# Interface mutations in a minibinder against NrdR

The starting design is an 87-residue minibinder modelled against a largely helical surface of the transcriptional repressor NrdR.

Target sequence: MRCPFCAHDDSQVKDSRPTDDGAAIRRRRQCEGCGARFTTFERIQLREMTVVKSDGRREVFDRSKLERSISVACRKRPVDPARIERLATAIQRQIETSGDSEIPAASVGGMVMDGLKALDSVAYIRFASVYKDFREAKDFEDFAGAVSEAGRDG

Starting design: MTRDEADARFVERVQARYPNLRRIVEETGASLRPAELGLAWLDDDEGERLAVSAELILTLNGQEIEIGPFLVPDDPELIAAVRALHR

The binder's second helix lies across target Ser129, Val130, Phe134, Phe140 and Phe143. Its fourth and fifth strands cover target Val122, Ala144 and Val147, while binder Glu55 and Glu66 pair with a basic loop containing target Arg75 and Lys76. All structures and binding effects here are computed predictions, not experimental findings.

## Step 1: Q63E/G68N

Q63E/G68N is predicted to weaken binding greatly. Originally, Gln63 touches target Gly151 and the Gly68 backbone hydrogen-bonds to target Arg126. The variant cannot be placed reliably, leaving the cause unclear, and the starting design remains the current lead.

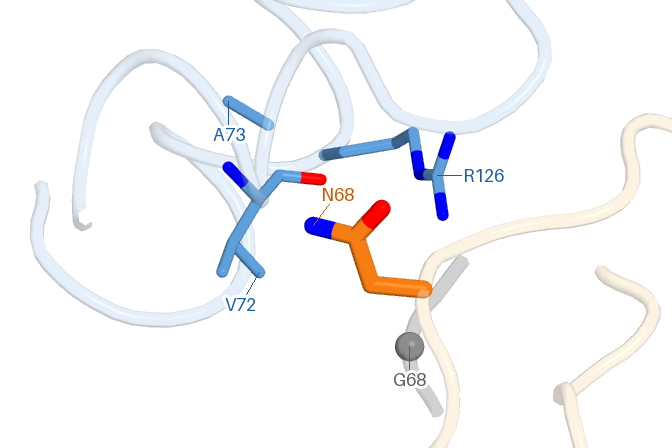
G68N overlaid on the earlier pose, with the old residue gray, the new orange, and target Val72, Ala73 and Arg126 blue. These views use one predicted model apiece and draw its polar contacts as dashes; the description keeps to bonds found in a majority of the models.

## Step 2: N20D/E27F

Relative to the current lead, N20D/E27F is expected to bind far worse and is dropped. Asn20 hydrogen-bonds to the backbone of target Val130 and Lys132, and Glu27 meets target Phe140. No dependable pose emerges. Aspartate may miss asparagine's hydrogen-bond donor, although Phe27 could also be responsible.

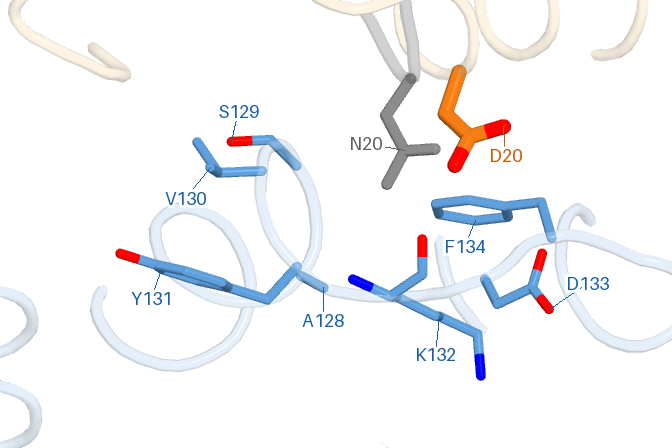
N20D beside target Val130, Lys132 and Phe134.

## Step 3: L60F

Carrying L60F, the binder is severely impaired in modelled binding, so leucine stays. In strand 4, Leu60 rests against target Ala144 and Val147. A rigid ring may be too bulky there, though the variant's placement is uncertain.

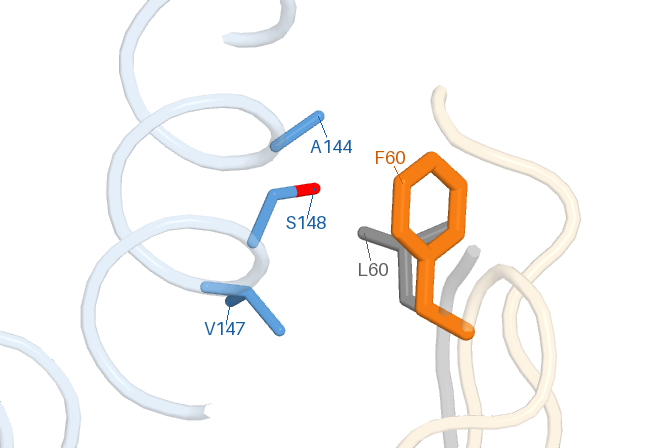
L60F overlaid on the earlier pose, near target Ala144, Val147 and Ser148.

## Step 4: Q63L

Swapping in Q63L gives a much weaker predicted binder, which is discarded. Gln63 in strand 5 touches target Gly151, whereas the nonpolar replacement yields no credible pose. That contact does not explain so large a loss.

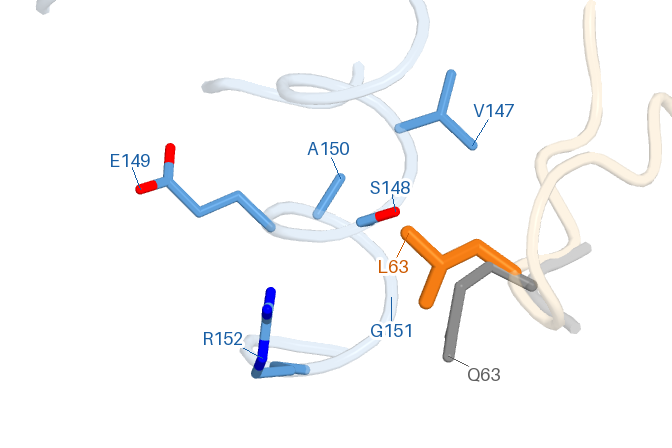
Q63L overlaid on the earlier pose, near target Val147 and Gly151.

## Step 5: N20S/E27Y/I67L

With the current lead as the baseline, N20S/E27Y/I67L raises predicted affinity and is carried forward. Ser20 keeps the hydrogen bond to the target Lys132 backbone but loses that to Val130. Tyr27 reaches target Ala137 as well as Phe140, and Leu67 preserves contact with target Arg126. Binder Leu21 gains a backbone hydrogen bond with target Ser129, and Leu60 now meets target Phe143. Broader nonpolar coverage may help, but no mutation can be credited alone.

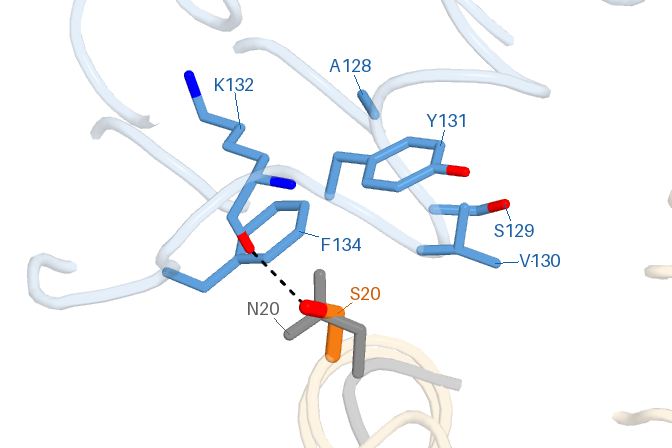
N20S beside target Ser129, Val130, Lys132 and Phe134.

## Step 6: Y18W/R23F/Y27W

Y18W/R23F/Y27W is predicted to be highly detrimental and is set aside. In the current lead, Tyr18 touches target Val130, Arg23 hydrogen-bonds to the target Phe134 backbone, and Tyr27 covers target Ala137 and Phe140. The variant has no well-defined pose, perhaps through crowding or loss of arginine's hydrogen bond.

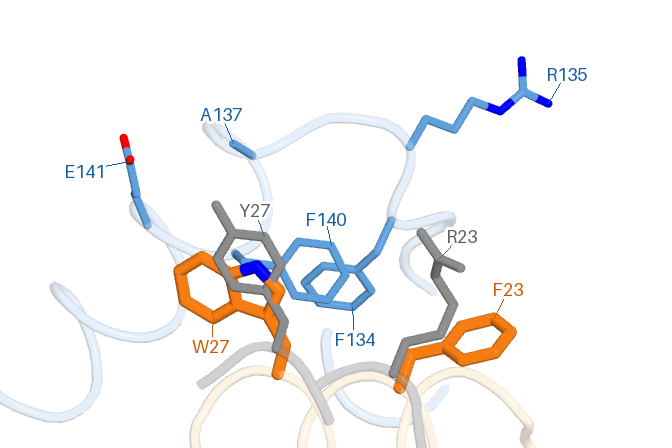
Y27W and R23F near target Phe134, Ala137 and Phe140.

## Step 7: I24L/E55F/L58I

I24L/E55F/L58I weakens computed binding and is not kept. Leu24 trades target Ser129 for Phe140, and Ile58 only grazes target Phe143. Phe55 leans on target Arg75 but forfeits the salt bridges to it and Lys76. Binder Leu21 also loses its backbone bond. These losses may outweigh gains such as a salt bridge from binder Asp45 to target Arg57.

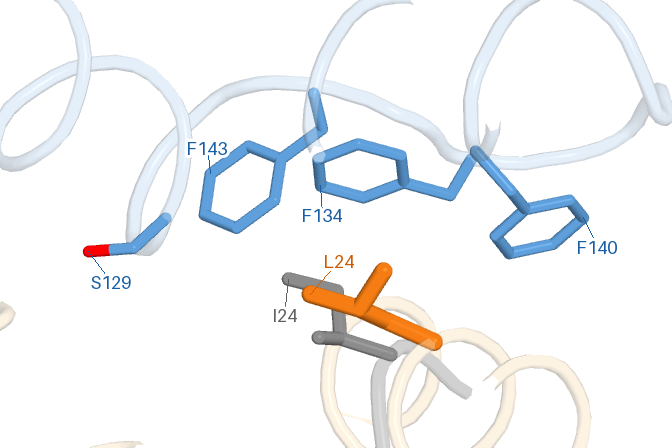
I24L among target Ser129, Phe134, Phe140 and Phe143.

## Step 8: L67A

Compared with the current lead, L67A is expected to bind far worse, so Leu67 is retained. This loop residue lies against target Arg126. Alanine is probably too short to fill that space, and the variant cannot be positioned with confidence.

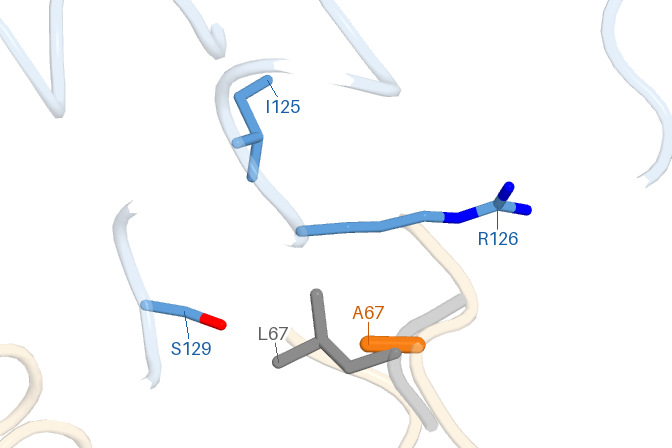
L67A overlaid on the earlier pose, near target Ile125, Arg126 and Ser129.

## Step 9: F70L

Carrying F70L, the binder is improved in predicted binding and becomes the current lead. Phe70 in strand 6 rests on target Val130, which Leu70 scarcely reaches. Binder Leu67 shifts from target Arg126 to Ser129, and binder Glu55 and Glu66 lose their salt bridges to target Lys76. These contacts do not explain the gain.

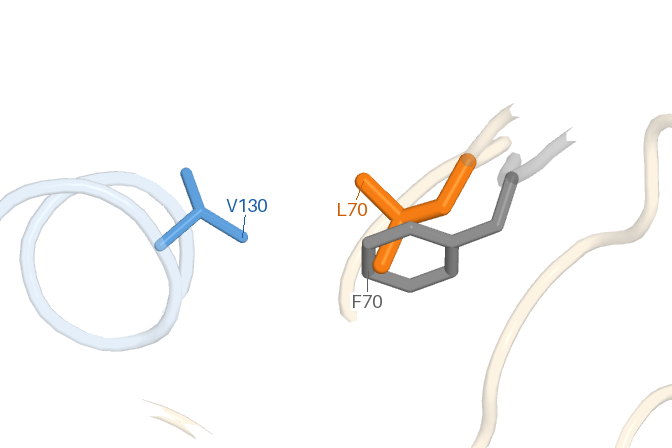
F70L beside target Val130.

## Step 10: L21H

With L21H swapped in, the design ends up a much weaker binder in the model and is discarded. His21 still hydrogen-bonds to the target Ser129 backbone and adds contact with Val130. However, binder Ser20 loses its contact with target Val130 and its bond to Lys132, and binder Leu60 leaves target Phe143. The polar ring may unseat the helix.

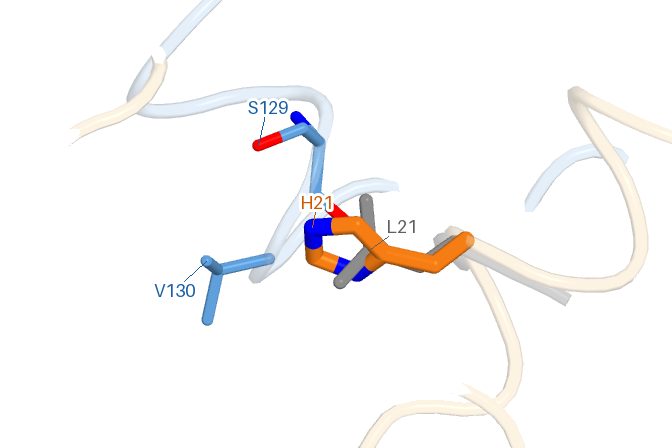
L21H beside target Ser129 and Val130.

## Step 11: Q63E/G68N

Against the current lead, Q63E/G68N raises computed affinity and is adopted. Glu63 keeps glutamine's contacts with target Val147 and Gly151. Where Gly68 only brushes the target, Asn68 hydrogen-bonds to target Arg75 and the Val72 backbone and lies against Arg126. Binder Glu55 regains target Lys76, and binder Leu67 returns to Arg126. The same pair fares badly in step 1, so its effect appears to depend on the mutations adopted since.

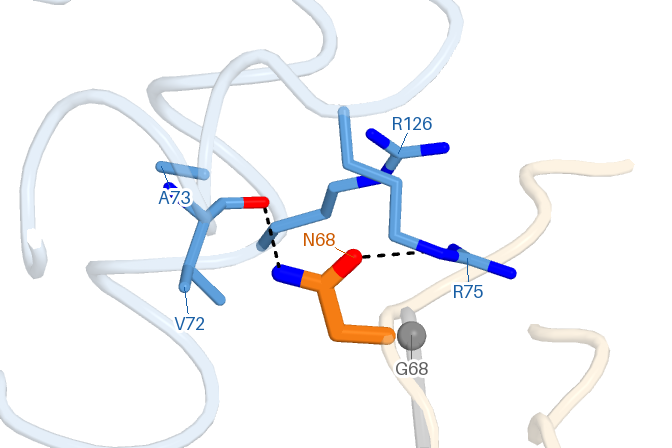
G68N among target Val72, Ala73, Arg75 and Arg126.

## Step 12: S20L/D45A/E55Q

S20L/D45A/E55Q is expected to be strongly detrimental and is dropped. It removes the Ser20 hydroxyl from beside the target backbone, along with the charges pairing Asp45 with target Arg57 and Glu55 with target Arg75 and Lys76. Any of these losses could account for the lack of a reliable pose.

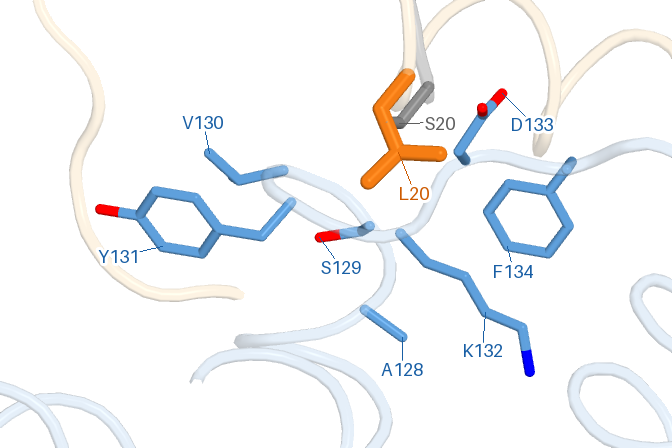
S20L overlaid on the earlier pose, near target Val130, Lys132 and Phe134.

## Step 13: I65F/L67M

I65F/L67M sharply weakens predicted binding and is not retained. Phe65 adds target Val122 and Ala150 to isoleucine's partners, Ile125 and Val147. Met67 keeps target Arg126, adding Ile125 and a backbone hydrogen bond to Arg75. Yet binder Thr28 loses target Phe140, and binder Glu63 loses Val147, suggesting that the larger side chains disturb the fit elsewhere.

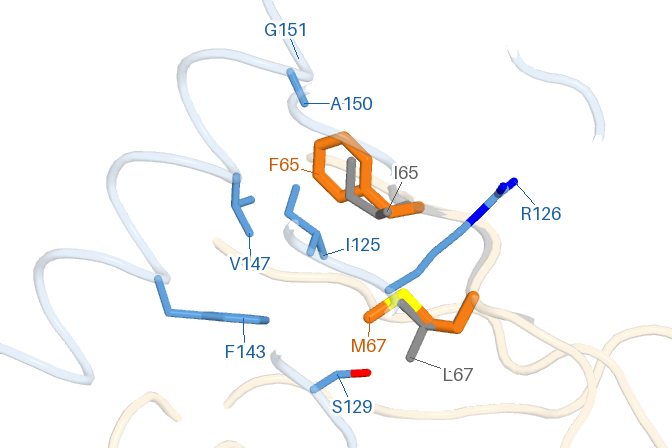
I65F and L67M near target Ile125, Arg126, Val147 and Ala150.

## Step 14: Y27E/E63Q

Relative to the current lead, Y27E/E63Q is predicted to bind far worse, so neither reversion is kept. Tyr27 covers target Ala137 and Phe140, and Glu63 meets target Val147 and Gly151. Lost aromatic packing is a plausible cause, but the new pose is uncertain and the mutations are not separated.

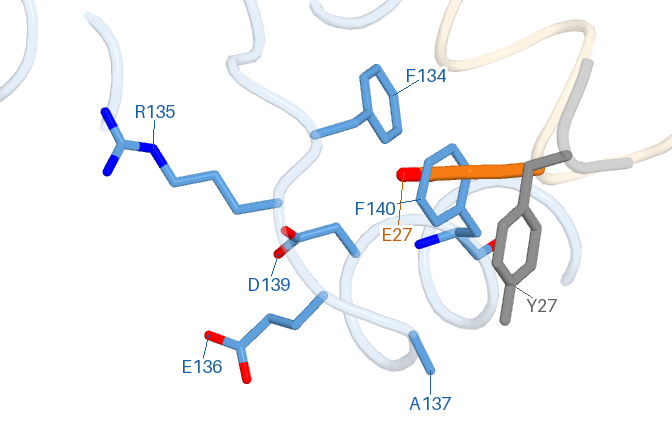
Y27E overlaid on the earlier pose, near target Ala137 and Phe140.

## Step 15: E66H

Carrying E66H, the binder is essentially unchanged in modelled binding, and the current lead stands. His66 keeps the backbone hydrogen bond to target Arg126 but gives up glutamate's salt bridges to Arg75 and Lys76. Binder Glu55 also loses Lys76. These particular charge pairs seem to contribute little.

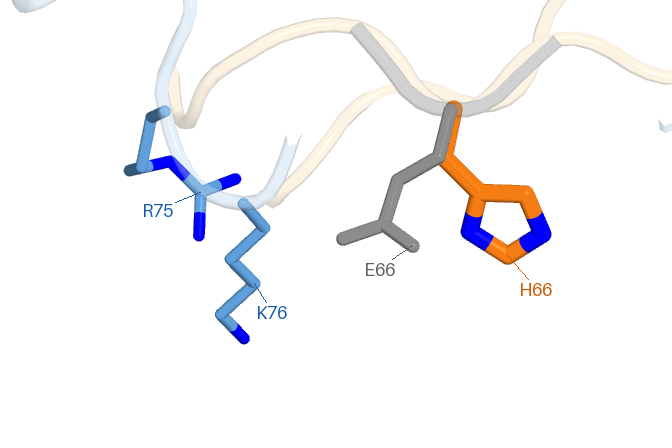
E66H beside target Arg75 and Lys76.

## Step 16: E55D/E63P/I65K

Swapping in E55D/E63P/I65K gives a far weaker predicted binder, which is set aside. No trustworthy pose results. Asp55 has less reach toward target Arg75 and Lys76, Pro63 may distort strand 5, and Lys65 would bring charge to target Ile125 and Val147, where isoleucine sits.

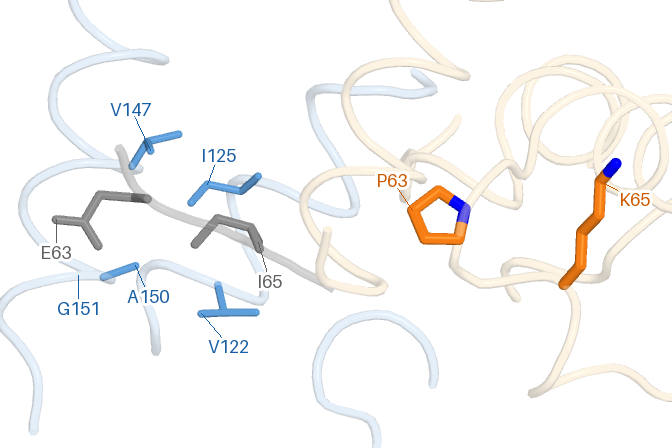
I65K and E63P overlaid on the earlier pose, near target Ile125, Val147 and Gly151.

## Final design: N20S/E27Y/Q63E/I67L/G68N/F70L

The best design comes from step 11 and is predicted to bind far better than the start, with a confidently modelled interface.

Final sequence: MTRDEADARFVERVQARYPSLRRIVEYTGASLRPAELGLAWLDDDEGERLAVSAELILTLNGEEIELNPLLVPDDPELIAAVRALHR

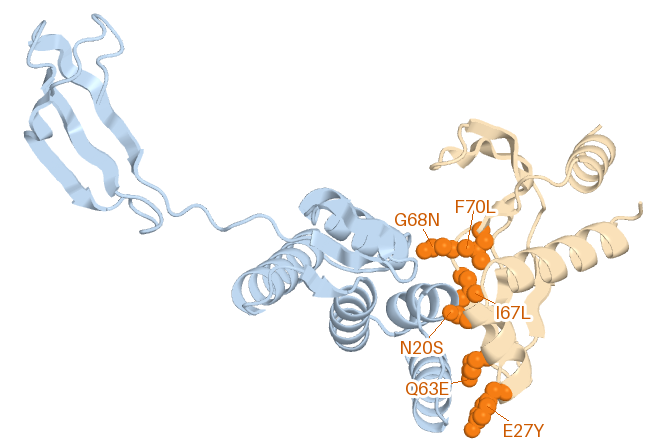
The final complex, with the target pale blue, the binder pale orange and side chains that differ from the start as orange spheres.

The predictions favor a binder helix with small, polar Ser20 and aliphatic Leu21 against target Ser129 to Phe134, and Tyr27 over target Ala137 and Phe140. They favor medium aliphatic side chains at binder positions 60, 65 and 67, facing target Val147, Ile125 and Arg126, and leucine over phenylalanine at 70. Binder Glu55 and Asn68 supply polar partners around target Arg75, and Glu63 sits by target Gly151, while the charge at binder position 66 appears dispensable. Support for Ser20, Tyr27, Glu55, Glu63, Ile65 and Asn68 comes only from combined mutations.

The predictions disfavor histidine at binder position 21, phenylalanine at 60, leucine at 63 and alanine at 67, as well as the combinations that add aromatic bulk at 18, 23 and 27, or bulk or charge at 65. Extra contacts do not ensure better predicted binding, and mutations disfavored in one background can be favored in another.